# Antibody Fv replacements at a Roadblock/LAMTOR2 interface

The target was a Roadblock/LAMTOR2 domain-containing protein from unclassified Acidobacteriota.

Target sequence (residues cited without a prefix): MRSVLQEVLDRIPGSLGAAVVGLDGIPVEKVSARPGFSIDLASAEAIGVIKRAVASMRDRPAGDLEELSITGKSGLTVLRALGSDYYLCVVVGPDGIPGRARYEAWRAGLQLQEAIG

Starting Fv (prefixes H: for heavy and L: for light, each chain numbered sequentially): VH: DVQLQESGPSLVKPSQTLSLTCSVTGDSISYMAWSWIRKFPGNRLEYMGYVFDDGYSEYNPSLKSRISITRDTSKNQYYLDLNSVTTEDTATYYCANDPPEYWGQGTLVTVSA VL: DIVLTQSPATLSVTPGNSVSLSCRASQSVSTNLHWYQQKSHESPRLLIKYASTRLSGIPSRFSGSGSGTDFTLSINSVETEDFGMYFCQQDRSIIDTFGGGTKLEIK

A model of the two together, with the target as the first chain:
């Protein structure tokens, strides 16, 4: 798992961190691009957003949540479901390319899903 | 079932722009990434570049001054433009998803006066 | 650029025998090395992803191994439909590169 997360950081210019996070907000694996960035805090915040998004989608025809991305002036976060119990969280700084981040998260998600089983 | 199909001219004159279209069925090009790859005479493959779901493109540095990869999501098509071609650009051109798993059938483009 | 060097350039084999094809990278690609087959007048076909993971529908006689810079595609008991070109490809760098290919032909 850690090597896949490191590949994500290596292939996304401006990435800050990545983690596989359980629904309790606790990373099961994580990497950070720099010491001052807290992937733990970002992961905990991300799960809060995920839970609200899942609740909002209940009884909608779109099906289960697959991906949520949050874009702001300070950067972006991509959240991708890994089955029902885990999420990939990728955090990228303000100069990041959103399409690159979504692509790399999707690609890493395929590998991580196989690892989790 | 994802299917890709290249279309465009089979003959292009030197100094002109080579323009190809990839038509995609069975999936939306609004998701993930989509690539162009070419095969030269002598069986050498070259990855030319790809376009992401937000329209941002990455190009092989050897082609960066001459290449453009764009898309039209309303038609579910993406495009290759290669400027200022020479006979060295004669190749079979493939479109593919990325990572390349589903490939078009390929189209031979000959650059000749 | 990461250069992939495939050897041998041509490999002649009698059906039923086993072969190994080599791919060497100019710098580490970890396990980001994939193998394709291309038969005459066909598009490339992905056989092995991430050095050793065989795609669904690929016969078990195909296997891949290696990491870092040295990779091998093995074909046990070559069948007549296996003849053609074999390419390695890496995607550790932002722009992928392909090896020069190995032609597998009947002896």

All structures were computed, and every statement about binding is a prediction from the modelled interface, not a measurement.

## The heavy-chain loops and CDR-L3

Variant 1 combined H:p.Met32Thr, H:p.Tyr56Leu and H:p.Asp98Tyr. In the starting design, which served as the parent, H:Met32 lay against Trp106, H:Tyr56 against Ile97, and H:Asp98 against Tyr103, to which it also hydrogen-bonded. The variant was predicted to bind far worse. It could not be placed reliably on the target, and the loss could not be assigned to any one replacement.

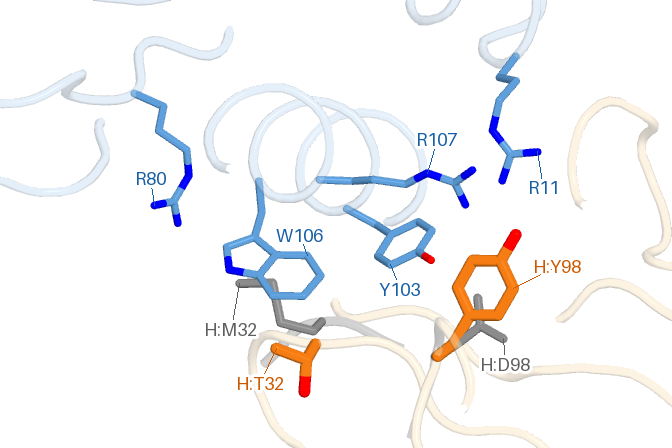
H:p.Asp98Tyr and H:p.Met32Thr superposed on the parent's pose near Tyr103 and Trp106, with old side chains gray, new ones orange and target residues blue. These views use one predicted model apiece and draw its polar contacts as dashes; a bond that most other predictions lack is treated as absent in the text.

Variant 2 paired H:p.Glu101Phe with L:p.Arg92Tyr. H:Glu101 had no persistent target contact, whereas L:Arg92 rested on Glu7 and formed a salt bridge with Asp10. The pair was expected to reduce affinity and was not retained. H:Phe101 likewise found no steady partner, while L:Tyr92 kept the Glu7 packing, lost the salt bridge and gained a backbone hydrogen bond to Arg11. Either replacement could have been responsible.

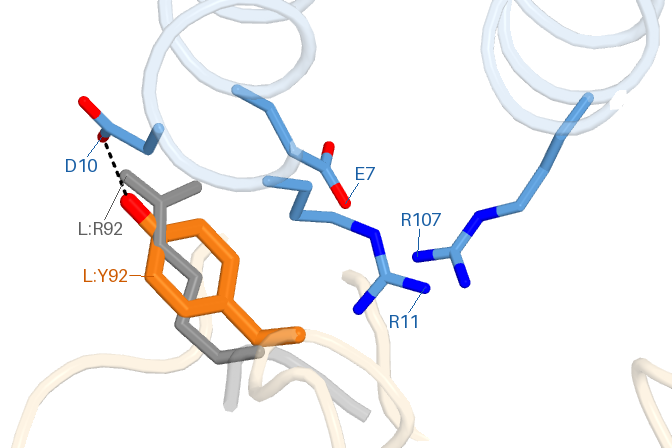
L:p.Arg92Tyr with Glu7, Asp10, Arg11 and Arg107.

Variant 3 carried H:p.Glu58Asp, L:p.Arg92Tyr and L:p.Asp96Ser. H:Glu58 formed a salt bridge with Arg100, L:Arg92 engaged Glu7 and Asp10, and L:Asp96 had no stable target contact. This variant scored above the parent and replaced it. The shorter H:Asp58 preserved the salt bridge, and L:Tyr92 lay against Glu7 while hydrogen-bonding to Asp10. H:Ala33 gained contact with Trp106, H:Tyr50 traded its Arg100 hydrogen bond for packing against Tyr103, and H:Phe52 moved from Gly99 and Arg100 to Arg102. Since variant 2 also contained L:Tyr92, the accompanying replacements evidently mattered, perhaps by reseating the heavy chain along the target helix.

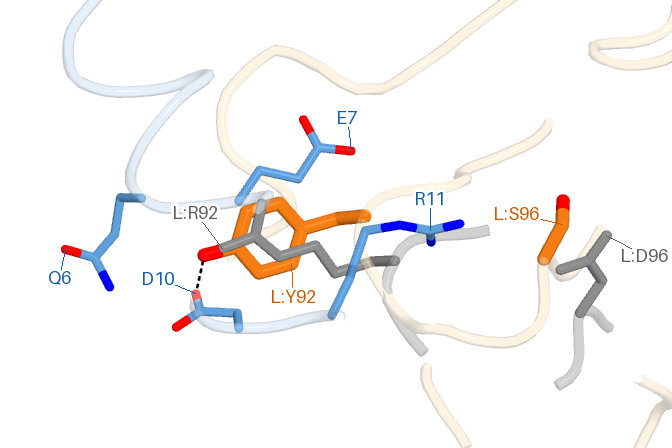
L:p.Arg92Tyr and L:p.Asp96Ser with Gln6, Glu7, Asp10 and Arg11.

Variant 4 introduced H:p.Tyr56Thr, L:p.Asp91Tyr and L:p.Tyr92Lys. H:Tyr56 now covered Gly99 and Arg100, and L:Tyr92 engaged Glu7 and Asp10. L:Asp91, although near the like-charged Glu7, formed a salt bridge with Arg107 and backbone hydrogen bonds to Arg11 and Arg107. By the model, the variant was much less likely to bind. In a shifted pose, H:Thr56 hydrogen-bonded to the Gly99 backbone and L:Lys92 lay against Asp10. L:Tyr91 touched both arginines and hydrogen-bonded to Arg11, but the neutral ring could not replace the Arg107 charge pair, which may have contributed.

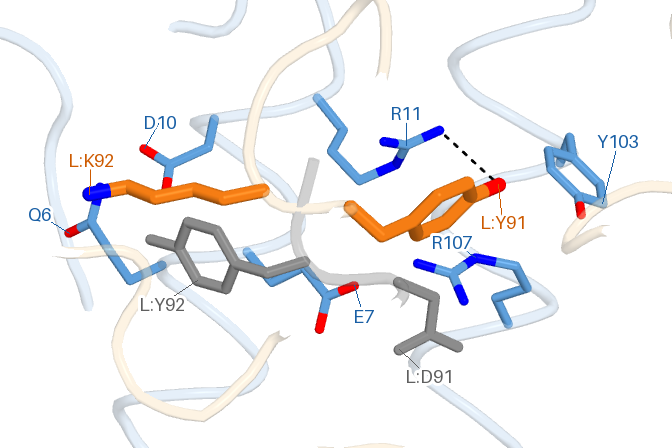
L:p.Asp91Tyr and L:p.Tyr92Lys with Glu7, Asp10, Arg11 and Arg107.

## Contacts around Arg100 and Tyr103

Variant 5 joined H:p.Asp98Asn to L:p.Lys49Phe. H:Asp98 hydrogen-bonded to Tyr103, and the framework residue L:Lys49 formed a salt bridge with Glu114. The combination was predicted to weaken binding greatly, and no reliable complex emerged. Each replacement removed a charge from a polar contact, a plausible cost at either site.

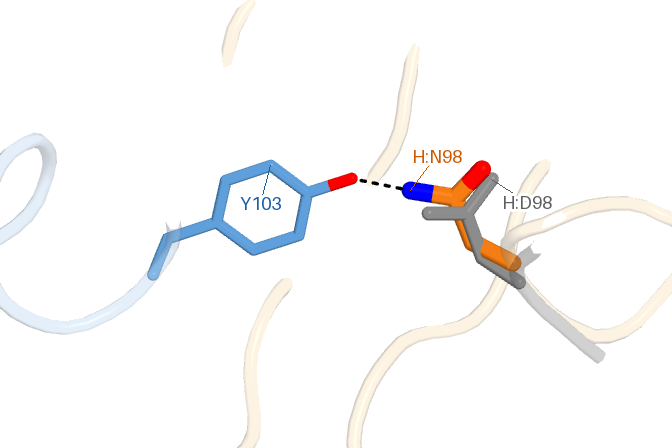
H:p.Asp98Asn beside Tyr103.

Variant 6 contained only H:p.Tyr56Ile, at the CDR-H2 position covering Gly99 and Arg100. It scored far below the parent, and its binding geometry was uncertain. A flat ring probably fitted against the backbone exposed at Gly99 better than a branched side chain could, consistent with the leucine and threonine variants above.

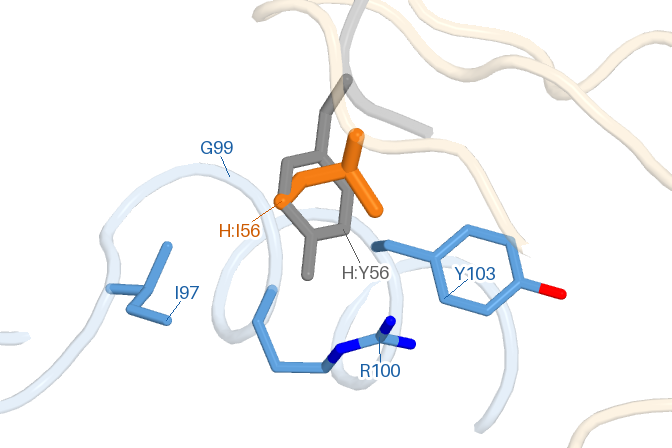
H:p.Tyr56Ile with Ile97, Gly99, Arg100 and Tyr103.

In variant 7, H:p.Asp98Thr alone altered the CDR-H3 residue that hydrogen-bonded to Tyr103. It was expected to reduce affinity sharply. H:Thr98 only grazed Tyr103, Trp106 and Leu110, and a salt bridge gained between H:Asp53 and Arg102 did not compensate. Together with the tyrosine and asparagine variants, this suggested that the Tyr103 hydroxyl favored a charged acceptor here.

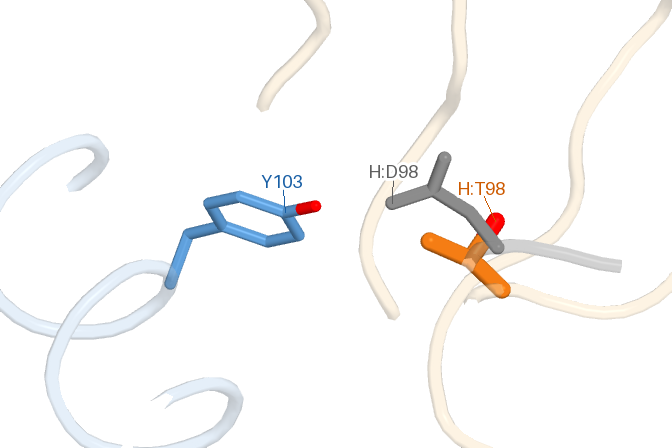
H:p.Asp98Thr beside Tyr103.

Variant 8 placed H:p.Asp58Pro at the salt-bridge partner of Arg100. It was predicted to bind much worse, and the model found no dependable placement for it. Proline removed the negative charge and may also have distorted CDR-H2, because it restricts the backbone and lacks an amide hydrogen.

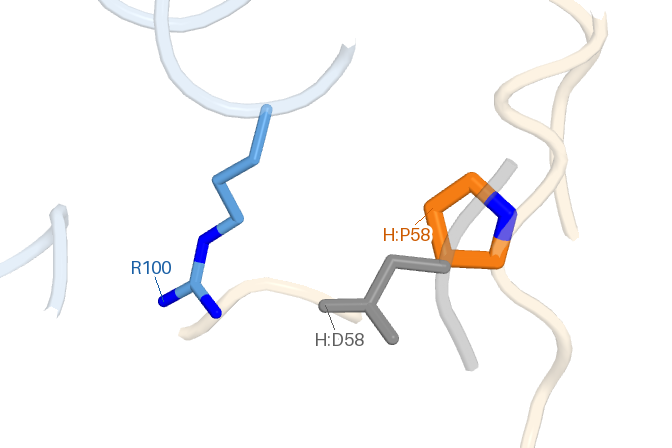
H:p.Asp58Pro beside Arg100.

## Light-chain contacts and the CDR-H2 aromatics

Variant 9 combined L:p.Tyr50Gln and L:p.Asp91Glu. L:Tyr50, in CDR-L2, leaned on Gln111, while L:Asp91 held Arg11 and Arg107. The variant scored far below the parent. Yet L:Gln50 retained the Gln111 packing and added a hydrogen bond, and L:Glu91 kept the salt bridge and backbone bonds. The contacts did not explain the result.

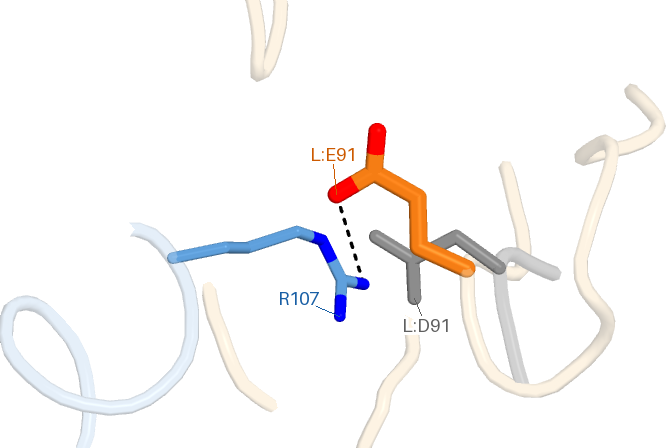
L:p.Asp91Glu beside Arg107.

Variant 10 carried H:p.Phe52Trp and L:p.Ile94Leu. H:Phe52 nestled against Arg102, Tyr103 and Trp106, whereas L:Ile94 merely brushed Arg11 and Arg100. Binding was predicted to weaken markedly. H:Trp52 kept the same partners, and L:Leu94 settled against Arg11, so no lost packing accounted for the decline. Strain from the larger indole was possible but was not tested separately.

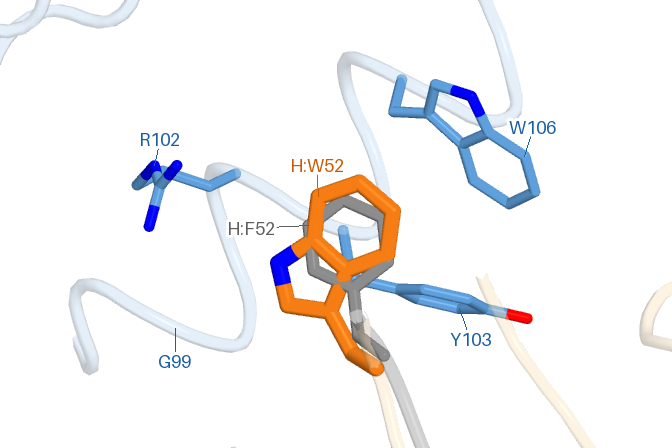
H:p.Phe52Trp with Gly99, Arg102, Tyr103 and Trp106.

Variant 11 comprised H:p.Tyr50Phe, L:p.Asn32His and L:p.Ser93Trp. H:Tyr50 lay against Tyr103, L:Asn32 hydrogen-bonded to Glu7, and L:Ser93 made a backbone hydrogen bond to Arg11. The model rated this variant less likely to bind. H:Phe50 and L:His32 preserved their contacts, but L:Trp93 had no steady partner. The H:Asp58 salt bridge to Arg100 and the L:Asp91 backbone bond to Arg11 also disappeared, suggesting that the disturbance spread beyond the replaced sites.

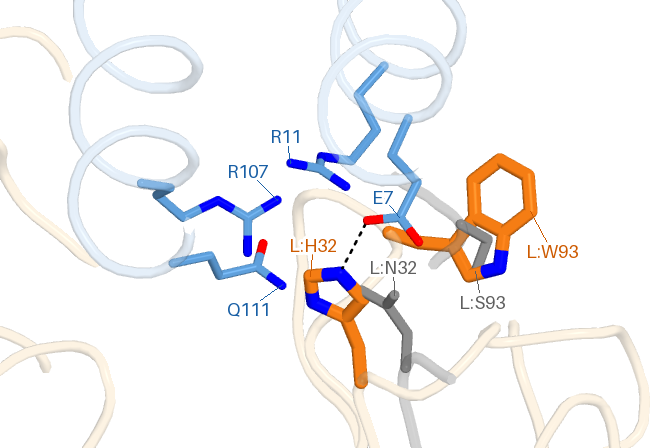
L:p.Asn32His and L:p.Ser93Trp with Glu7, Arg11, Arg107 and Gln111.

## The helical face at Arg102, Tyr103 and Trp106

Variant 12 made the single replacement H:p.Met32Gly in CDR-H1, where methionine rested on Trp106. It was predicted to strengthen binding and became the parent. H:Gly32 scarcely reached Trp106, while H:Asp53 gained a salt bridge with Arg102. The methionine contact was apparently dispensable, and glycine may have given the neighboring loops room to settle.

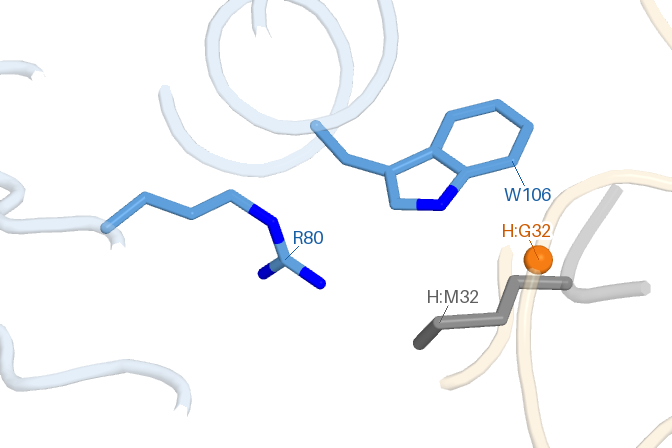
H:p.Met32Gly with Arg80 and Trp106.

Variant 13 introduced H:p.Phe52Leu, L:p.Asp91Ile and L:p.Ser93Thr. H:Phe52 contacted Arg102, Tyr103 and Trp106, L:Asp91 paired with Arg107, and both light-chain residues made backbone bonds to Arg11. The variant was predicted to bind far worse and yielded no trustworthy pose. Losing the aromatic ring or the carboxylate could have been costly, but the effects were not separable.

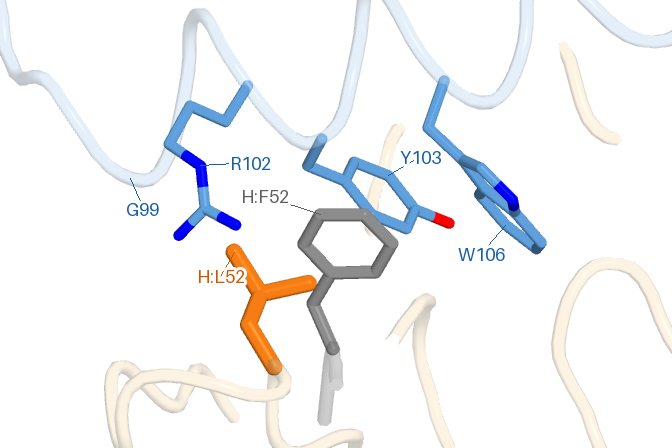
H:p.Phe52Leu with Gly99, Arg102, Tyr103 and Trp106.

In variant 14, H:p.Tyr50Ile replaced a ring that lay against Tyr103. The variant scored below the parent. H:Ile50 made only marginal contact with Arg100 and Tyr103. H:Phe52 slid from Arg102 and Trp106 toward Gly99 and Arg100, H:Ala33 lost Trp106, and H:Asp54 gained a hydrogen bond to the Gly99 backbone. The ring thus appeared to help position its neighbors along the helix.

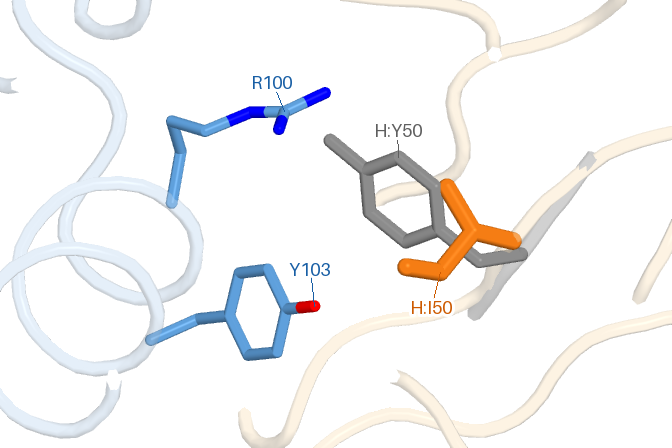
H:p.Tyr50Ile with Arg100 and Tyr103, the parent superposed on the variant's pose.

Variant 15 paired H:p.Asp53Tyr with L:p.Asn32Ser. H:Asp53 formed a salt bridge with Arg102, and L:Asn32 hydrogen-bonded to Glu7. The pair was expected to enhance affinity, and both replacements entered the parent. H:Tyr53 lightly touched Glu67, Arg80 and Trp106, L:Ser32 kept the Glu7 bond, and L:Tyr92 gained packing against Asp10. Arg102 was paired with H:Asp54 in this model, which may have made the adjacent acid expendable. Neither replacement could be credited alone.

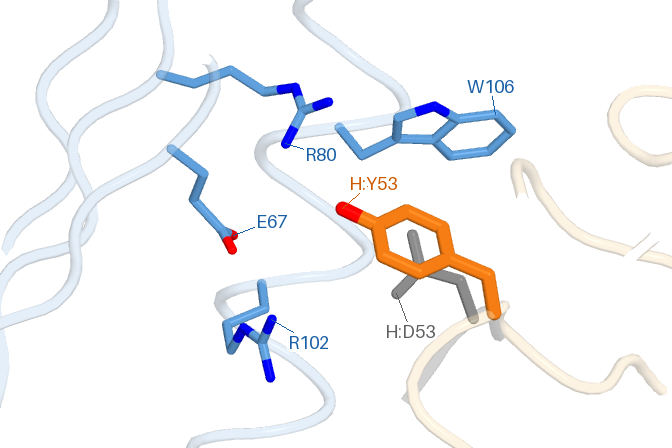
H:p.Asp53Tyr with Glu67, Arg80, Arg102 and Trp106.

Variant 16 applied H:p.Tyr50Ile to this new parent, in which H:Tyr50 still contacted Tyr103. It was predicted to bind far worse and could not be positioned with confidence. The decline in two backgrounds supported a need for an aromatic side chain here.

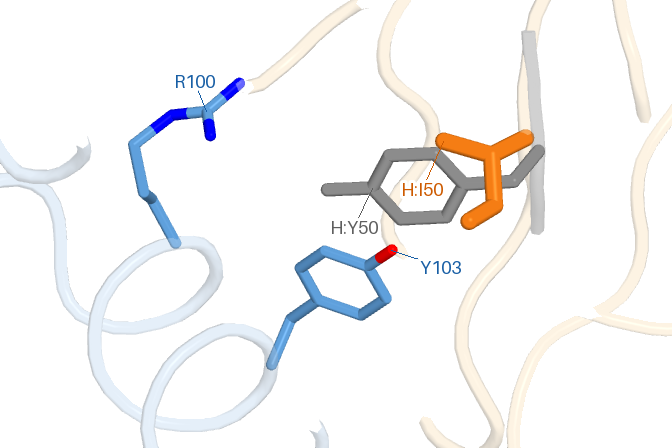
H:p.Tyr50Ile superposed on the parent's pose, with Arg100 and Tyr103.

## The interface as a whole

Variant 15 was the best design, with a confidently modelled interface and far better predicted binding than the start. It carried H:p.Met32Gly, H:p.Asp53Tyr, H:p.Glu58Asp, L:p.Asn32Ser, L:p.Arg92Tyr and L:p.Asp96Ser.

Final Fv: VH: DVQLQESGPSLVKPSQTLSLTCSVTGDSISYGAWSWIRKFPGNRLEYMGYVFYDGYSDYNPSLKSRISITRDTSKNQYYLDLNSVTTEDTATYYCANDPPEYWGQGTLVTVSA VL: DIVLTQSPATLSVTPGNSVSLSCRASQSVSTSLHWYQQKSHESPRLLIKYASTRLSGIPSRFSGSGSGTDFTLSINSVETEDFGMYFCQQDYSIISTFGGGTKLEIK

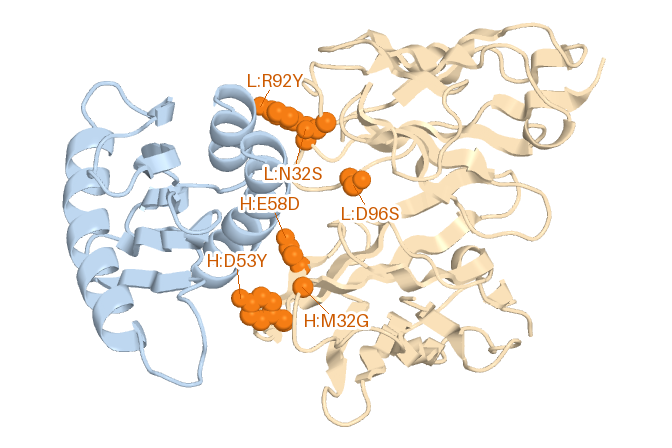
The final complex, with the target pale blue, the binder pale orange and side chains differing from the start shown as orange spheres.

The predictions favored aromatic rings at H:50, H:52 and H:56 against the helical face from Gly99 to Trp106, supported by compact H:Ala33 and H:Pro99 and with glycine preferred to methionine at H:32. Around this patch they favored carboxylates: H:Asp54 for Arg102, H:Asp58 for Arg100, H:Asp98 for Tyr103 and L:Asp91 for Arg107. The best model also met Glu7 and Asp10 with the hydrogen-bonding L:Ser32 and L:Tyr92, Arg11 with backbone bonds from CDR-L3, Gln111 with L:Tyr50, and Glu114 with the positive L:Lys49.

The predictions argued most directly against isoleucine at H:50 or H:56, proline at H:58 and threonine at H:98, each tested alone. Resizing H:Phe52, replacing L:Asp91 or L:Lys49, and adding bulk at L:93 were also disfavored, but were seen only in combinations, so those cautions remained less certain.